The target is a DUF659 domain-containing protein from Meloidogyne hapla.

Target sequence: MSHPIWQIGLFDKRDKDIVECLELMDLKLSAGSIKGIKTHLFGKHKDSKYTEQYIRIEEGKSKQANTKITNYYTHSSGKLSVMDKNVINYIACCNIPFRIINHPTFKKLVRNMSDKLLGESHYRKNVLPEIYKIVKSKIKLEVKELEHICFTTDLWTADTTKDAFISLTATGVTATFTRKNYTLAIQKFSGTHTAEKIAEILTELLDQWGLKSHCFLTDSGANIVKVIHANLNYSYNSLGT

Starting minibinder: GRRSRIFEFFLRRLERAEEFDAATFFLLLMFAEFAYENGMSDEFDELLSVLSSKGERGREMAEFIQRLFDSL

Modelled complex:
């Protein structure tokens, strides 16, 4: 997780030694220390939304509460630039059509934030995996907020190719009593369709999502029923207290 | 065949979507990548057709998905 100064969307670390303020683009700051950048924030942007946001993030860390909004921000450990992550964040959070990436007005807005805006090919090759991460993180938060979550799984085999597929779906109710469904994974697998193999796949998928099984619903199939009773329910007893 | 059953799974989820929220977008990405990785060009084109039938936002999403995956 990066320093809060990078999470407020005001500063772009263009080069190793240079930081730019995205509101005052003709000003360049030394990247030598956070103190200089904070002095700029509290001086030039006093009483701005950016200063308020910085303070809110600092208070959230002090209370050790993770705000759901911060999960949309990119982390410094990623390979994407701050601008690329801001573009992804707009797309994921605001239901903005991806077509806007090519719109001249949007490109002009993003250029004012960074000279390193890249074309559509860059977003396909370097951004797509990060899009998955960002969207998955948002879905993880939404799923954690569900009441009475149940999981559904289905298996299919293709007649001609012998390829098998397994799905994992989460269903629950929001705090506003709206039913929500999330398709978490569809995965190809090979080999024997034993209860143990299916349990391994489902356990791994749940672990990737940070979820524990409390309730499974399935169409049938002796292997799936056996998986639910023998392999996925043993942690159920320890959580039912 | 089995392609149709997997495609039907995705289509049913997409047809039920009332808005293009994060859950719907994740489903779109998942199916588009699945079709691309498995050489399912007919199914990929049918996905884009279904999206295009969902009004202006659906058409815009279909164009974006097509551009994103055609150049890979």
């Amino acid at each position: 997780m990066s320093h809060p100064i990078w999470q407020i969307g005001l500063f772009d670390k263009r080069d190793k030694d240079i930081v730019e303020c995205l509101e005052l683009m003709d000003l360049k700051l030394s990247a030598g220390s956070i103190k200089g950048i904070k002095t700029h924030l509290f001086g030039k942007h006093k009483d701005s939304k950016y200063t308020e946001q910085y303070i809110r993030i600092e208070e959230g860390k002090s209370k050790q509460a993770n705000t759901k909004i911060t999960n949309y921000y990119t982390h410094s450990s990623g390979k994407l630039s701050v601008m690329d992550k801001n573009v992804i964040n707009y797309i994921a959070c605001c239901n903005i059509p991806f077509r806007i990436i090519n719109h001249p007005t949007f490109k002009k807005l993003v250029r004012n934030m960074s000279d390193k805006l890249l074309g559509e090919s860059h977003y396909r090759k370097n951004v797509l995996p990060e899009i998955y991460k960002i969207v998955k993180s948002k879905i993880k938060l939404e799923v954690k907020e569900l009441e009475h979550i149940c999981f559904t799984t289905d298996l299919w085999t293709a007649d001609t190719t012998k390829d098998a597929f397994i799905s994992l779906t989460a269903t629950g109710v929001t705090a506003t009593f709206t039913r929500k469904n999330y398709t978490l994974a569809i995965q190809k697998f090979s080999g024997t369709h034993t209860a143990e193999k299916i349990a391994e796949i489902l356990t791994e998928l749940l672990d990737q999502w940070g979820l524990k099984s409390h309730c499974f619903l399935t169409d049938s199939g002796a292997n799936i029923v056996k998986v639910i009773h023998a392999n996925l329910n043993y942690s159920y007893n320890s959580l039912g207290t | 065949g089995r392609r149709s059953r997997i495609f039907e799974f995705f289509l049913r989820r997409l047809e039920r979507a009332e808005e293009f929220d994060a859950a719907t977008f994740f489903l779109l990405l998942m199916f588009a990548e699945f079709a691309y990785e498995n050489g399912m060009s007919d199914e990929f084109d049918e996905l884009l057709s279904v999206l295009s039938s969902k009004g202006e936002r659906g058409r815009e999403m279909a164009e974006f998905i097509q551009r994103l995956f055609d150049s890979l």

Every structure and binding outcome described here is a computational prediction, not a measurement.

## Four scattered sites

The binder with F20Y+A22L+N38R+E60M was predicted to badly underperform the incumbent, which was still the starting design. A22 had rested against target K138 and E60 against target P97, while N38 only grazed target K188 and F20 had no lasting contact. The mutant could not be placed reliably on the target, so no single replacement could be blamed.

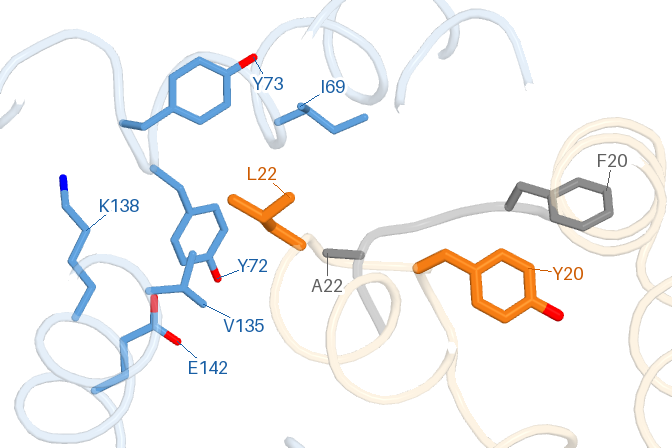
A22L and F20Y near target Y72, V135, K138 and E142, with old side chains in gray, new ones in orange and target residues in blue. In every panel, a dashed line is a polar contact in that particular model; only those that persist from model to model count as bonds in the text.

## Leucine in the first helix

With I6L swapped in, the binder was predicted to bind much like the incumbent, which stayed in place. I6 had leaned on target F165. In a shifted pose, leucine kept that contact and also reached target W156. Both isomers are hydrophobic, and in this background either seemed to suit the aromatic patch.

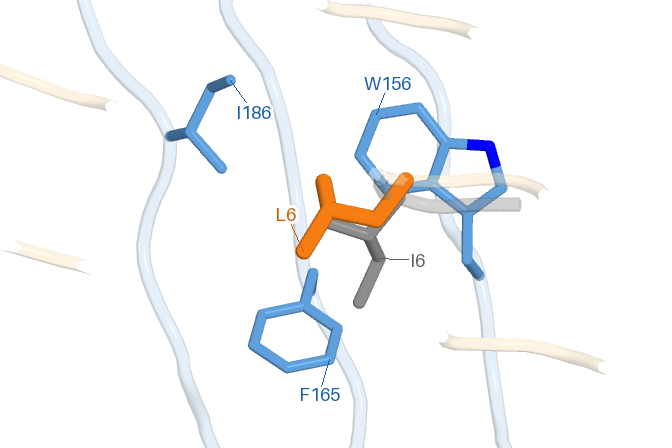
I6L beside target W156, F165 and I186.

## The C-terminal residue

Predicted binding with L72I held about level, and the replacement was not kept. L72 had lain against target R124, whereas isoleucine met target Y123. As the pose shifted, binder Y36 picked up R124, perhaps making this an even trade.

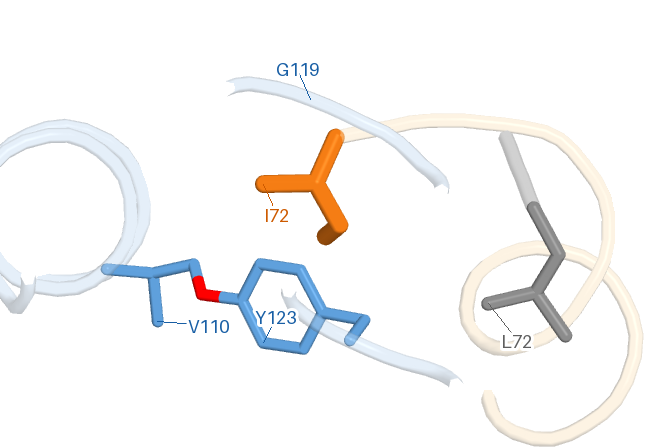
L72I near target V110, G119 and Y123, with the old binder laid onto the new pose.

## Helices two and four

The A22V+L27M+F64Y+L68Y mutant fell far short of the incumbent in predicted binding. The original residues had touched target K138, T183, F98 and R124, respectively. Each new tyrosine put a hydroxyl where the side chain had been purely nonpolar, a possible cost, but no dependable pose emerged to test that idea.

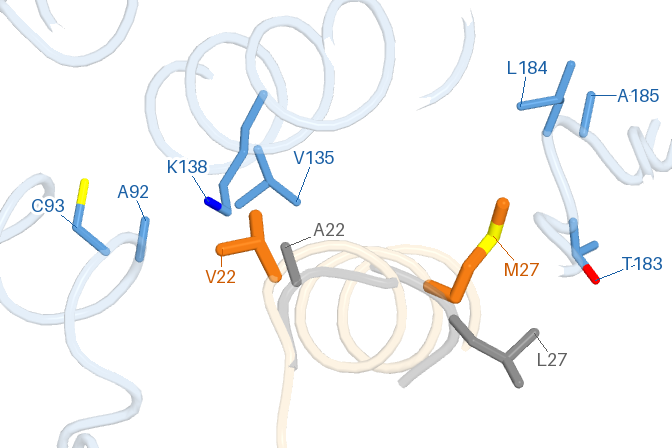
A22V and L27M laid onto the earlier pose, near target V135, K138, T183 and A185.

## Two glutamates and two phenylalanines

Swapping in E33Q+F34N+E60F+F69L gave a far weaker predicted binder. E33 had hydrogen-bonded to target Y132, while F34, E60 and F69 had sat against target F165, P97 and L128. Losing two aromatic rings may have stripped away useful hydrophobic surface, though the mutant's position was too uncertain to say.

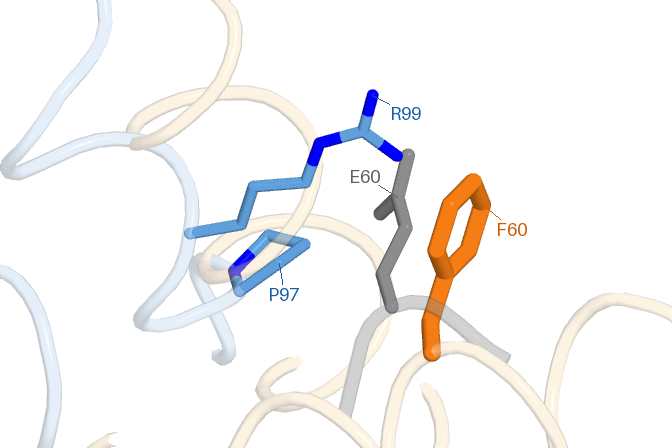
E60F laid onto the earlier pose, beside target P97 and R99.

## The start of helix two

Modelled binding with A22L+A23Y+F25Y+L27T worsened sharply. A22 and A23 had fitted against target K138 and Y182, F25 against target I131 and V135, and L27 against target T183. The mutant found no convincing pose. Crowding at the former alanines and extra polarity at 25 and 27 were both plausible causes.

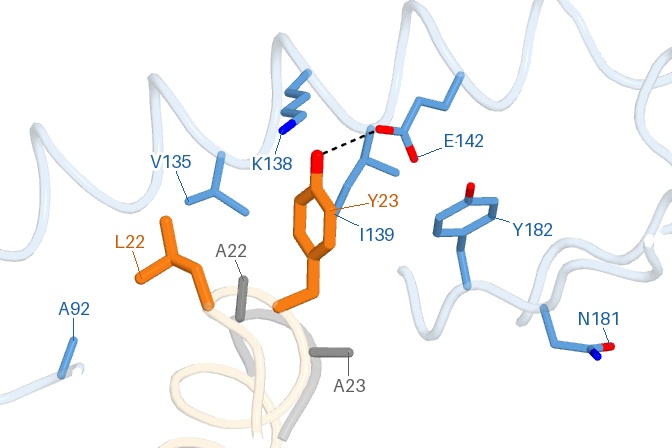
A22L and A23Y near target K138, I139, E142 and Y182.

## Two arginines, an isoleucine and an alanine

The binder with R5D+I6L+R13E+A22V was predicted to outbind the incumbent by a wide margin, and it took over with all four replacements. In a shifted pose, D5 touched target W156 as arginine had, and residue 6 moved from target F165 to I186. R13 had only brushed target T183, but E13 hydrogen-bonded to both T183 and N181. V22 kept alanine's contact with target K138, added target I139 and Y72, and formed a backbone hydrogen bond to Y72.

Elsewhere, binder R16 gained a hydrogen bond to target N181 and F25 reached target Y72, while F26 let go of target L184. Better polar pairing and a fuller hydrophobic fit may both have helped, but this mutant could not apportion the credit. I6L alone had been neutral, and A22V had already appeared in a much poorer combination.

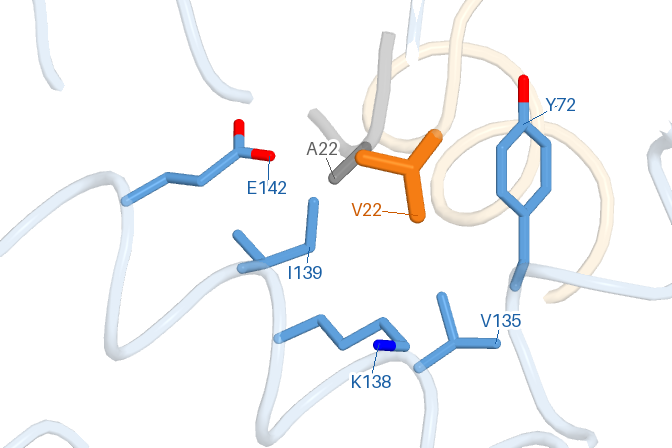
A22V among target Y72, V135, K138, I139 and E142, with the old binder laid onto the new pose.

## A hydroxyl at position 34

With F34Y swapped in, the binder ended up far weaker in the prediction. In the new incumbent, F34 lay against target I186. Tyrosine adds only a hydroxyl, yet the mutant had no trustworthy pose. That suggested a snug, nonpolar site with no room or partner for a polar tip.

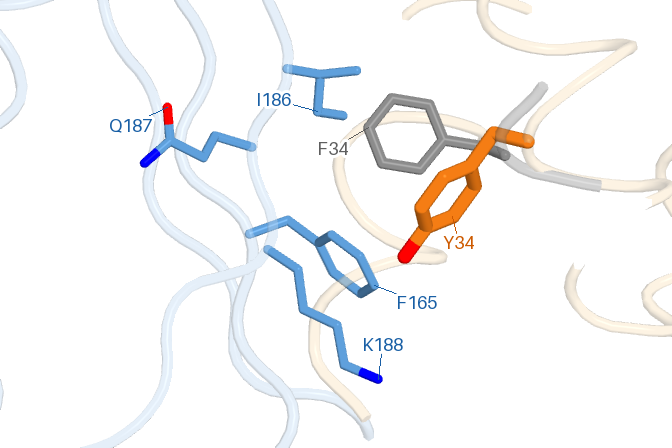
F34Y laid onto the earlier pose, near target F165, I186 and K188.

## Isoleucine at position 6

Predicted binding with L6I dropped steeply. Leucine had contacted target I186, while isoleucine sat against target W156 and F165 in a shifted pose. Binder R16, V22 and F25 lost contacts with target N181, Y72 and I69, respectively, although V22, F25 and F26 gained others with target V135, I131 and L184.

The two isomers had been interchangeable in the starting design, so the preference for leucine evidently depended on the other replacements. Isoleucine branches closer to the backbone, which may have suited the new arrangement less well.

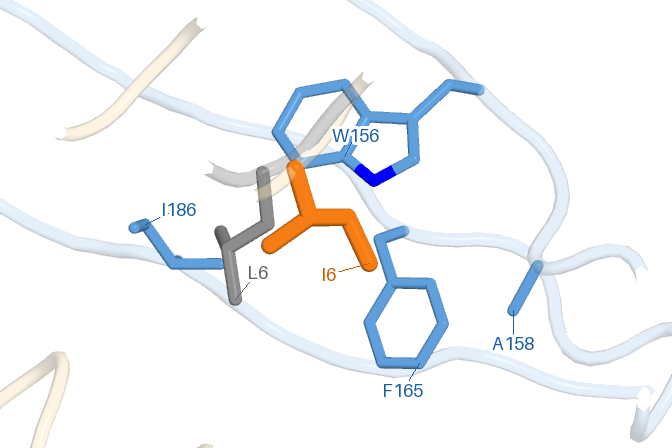
L6I beside target W156, A158, F165 and I186.

## Two aspartates and two hydrophobic sites

The D5W+D21W+F34L+L68V mutant trailed far behind the incumbent in predicted binding. D5 had touched target W156, and D21 had formed a salt bridge with target K180, which tryptophan cannot do. The other replacements shrank F34, next to target I186, and L68, nestled among target I88, A92 and L128. Without a credible pose, these possible costs could not be separated.

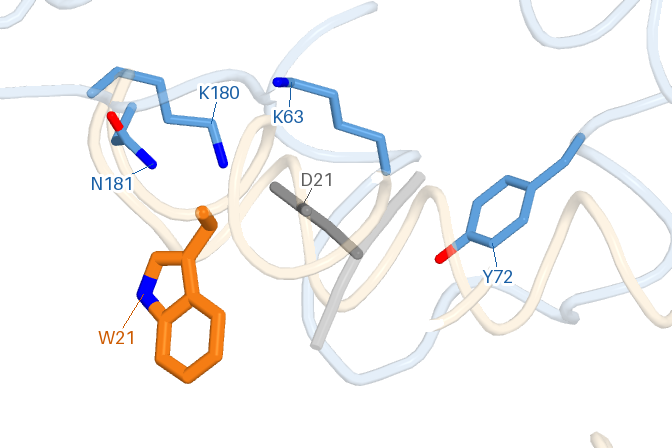
D21W laid onto the earlier pose, near target K63, Y72, K180 and N181.

## Four polar groups

Swapping in L6Y+F10S+V22Q+M61Y left a much weaker predicted binder. L6 and F10 had both covered target I186, V22 had met target Y72, K138 and I139, and M61 had touched target I69. Each replacement brought a polar group to a nonpolar side chain's position. That may have spoiled the fit, but the binding geometry was unresolved.

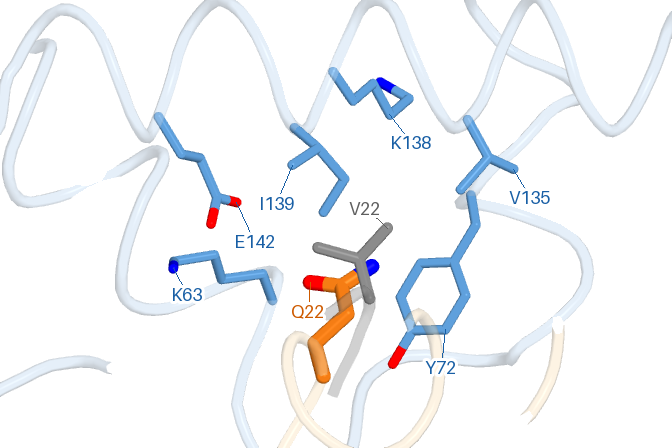
V22Q laid onto the earlier pose, near target Y72, V135, K138 and I139.

## Asparagine at position 12

Predicted binding with R12N clearly improved, and this mutant became the incumbent. Neither arginine nor asparagine made a persistent contact with the target, so the effect was presumably indirect.

The pose shifted, and binder D5 gained a hydrogen bond to the backbone of target D159, despite coming close to that residue's negative charge. F25 gained target I131. Meanwhile F9 lost target S167 and T183, and E13 lost its hydrogen bond to target N181. These contacts did not explain why asparagine was preferred.

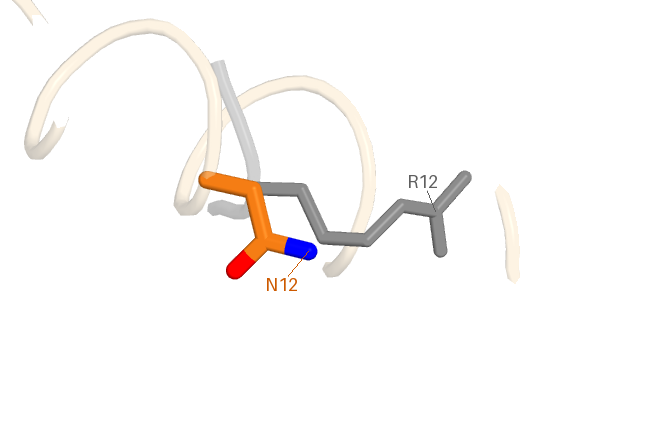
R12N, with the old binder laid onto the new pose and no target residue close enough to draw.

## Arginine at position 5

The binder with D5R was predicted to underperform the incumbent by a large margin. D5 had rested on target A158 and hydrogen-bonded to the backbone of target D159. Arginine touched target W156 instead. Binder L6 also gained W156, while F44 lost target L128.

A positive charge might look attractive near D159, but no salt bridge formed. The backbone hydrogen bond, which a short acceptor like aspartate can make, seemed to matter more than relieving the repulsion.

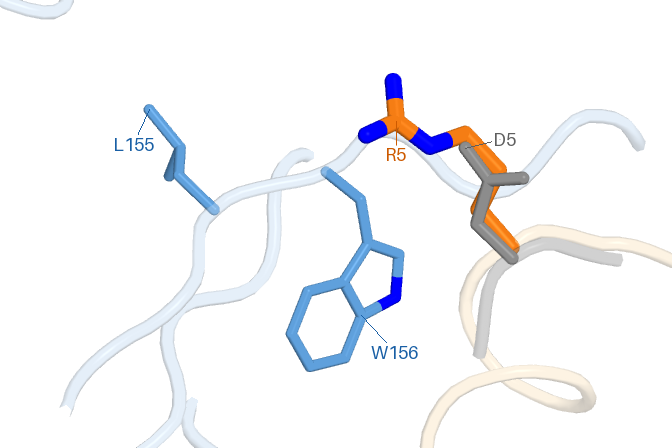
D5R near target L155 and W156, with the old binder laid onto the new pose.

## Asparagine at position 5

With D5N swapped in, the binder again ended up far weaker in the prediction. It adopted a different pose, in which N5 had no stable target contact in place of aspartate's hold on target A158 and D159. Asparagine is nearly the same shape, so size alone seemed insufficient. The charged carboxylate, a stronger hydrogen-bond acceptor than an amide, was probably what the site favored.

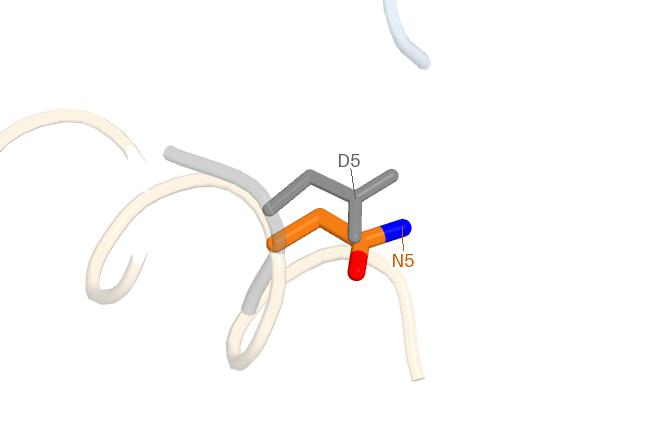
D5N, with the old binder laid onto the new pose and no target residue close enough to draw.

## Three helices at once

Modelled binding with D5S+V22A+A23S+S41F worsened greatly, and the binder sat in a different pose. S5 only skimmed target W156, without aspartate's hydrogen bond to target D159. A22 kept target K138, lost target I139 and made a backbone-to-backbone hydrogen bond with target C94. S23 stayed against target Y182 and added a hydrogen bond to target K180. S41 had touched target R124, but F41 found no regular partner.

The new hydrogen bonds evidently did not make up for the losses. The result fitted the importance of D5, though any of the four replacements could have contributed.

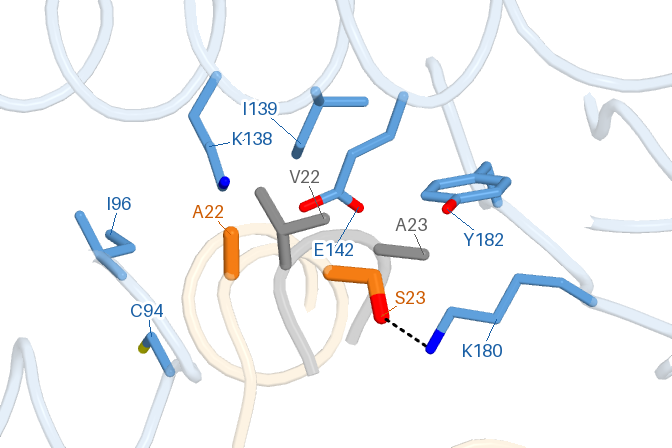
V22A and A23S near target C94, K138, I139, K180 and Y182.

## What the predictions favor

The best design carried R5D+I6L+R12N+R13E+A22V. It had a confidently modelled interface and was predicted to bind far better than the starting design.

Final sequence: GRRSDLFEFFLNELERAEEFDVATFFLLLMFAEFAYENGMSDEFDELLSVLSSKGERGREMAEFIQRLFDSL

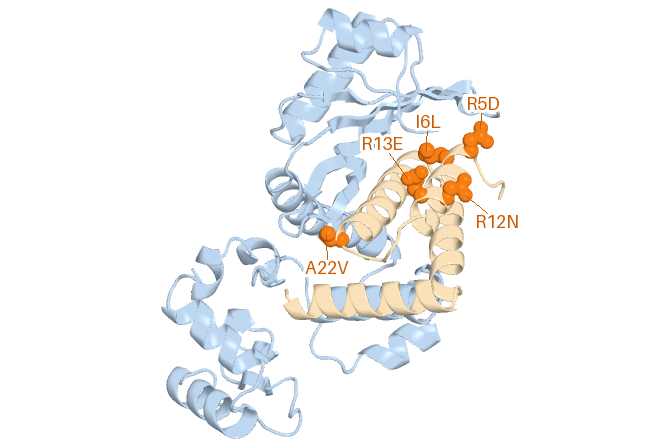
The whole final complex, with the target in pale blue, the binder in pale orange and side chains that differ from the start as orange spheres.

The predictions favor a broad hydrophobic face. Binder L6, F9, F10, M30 and F34 covered the target strands around W156, F165 and I186. V22, F25, F26 and L29 lined the target helix running through I131, Y132, V135 and I139, with F26 also reaching target L184 and W209. F44, L48 and F69 extended the interface to target F98, A92 and I88. Most of these positions were never changed alone, so their roles are inferred from contacts.

Around that face, the modelled complex paired binder D21 with target K180 and D45 with target R124 in salt bridges, and S49 with target N95 in a hydrogen bond.

The clearest predicted preferences were for aspartate at 5, accepting a hydrogen bond from the target backbone, phenylalanine at 34, and leucine at 6 once the other replacements were present. Asparagine also beat arginine at 12, away from the target. The predictions argue against arginine or asparagine at 5 and against a hydroxyl on the ring at 34. More tentatively, they discourage making several hydrophobic contact positions polar at once.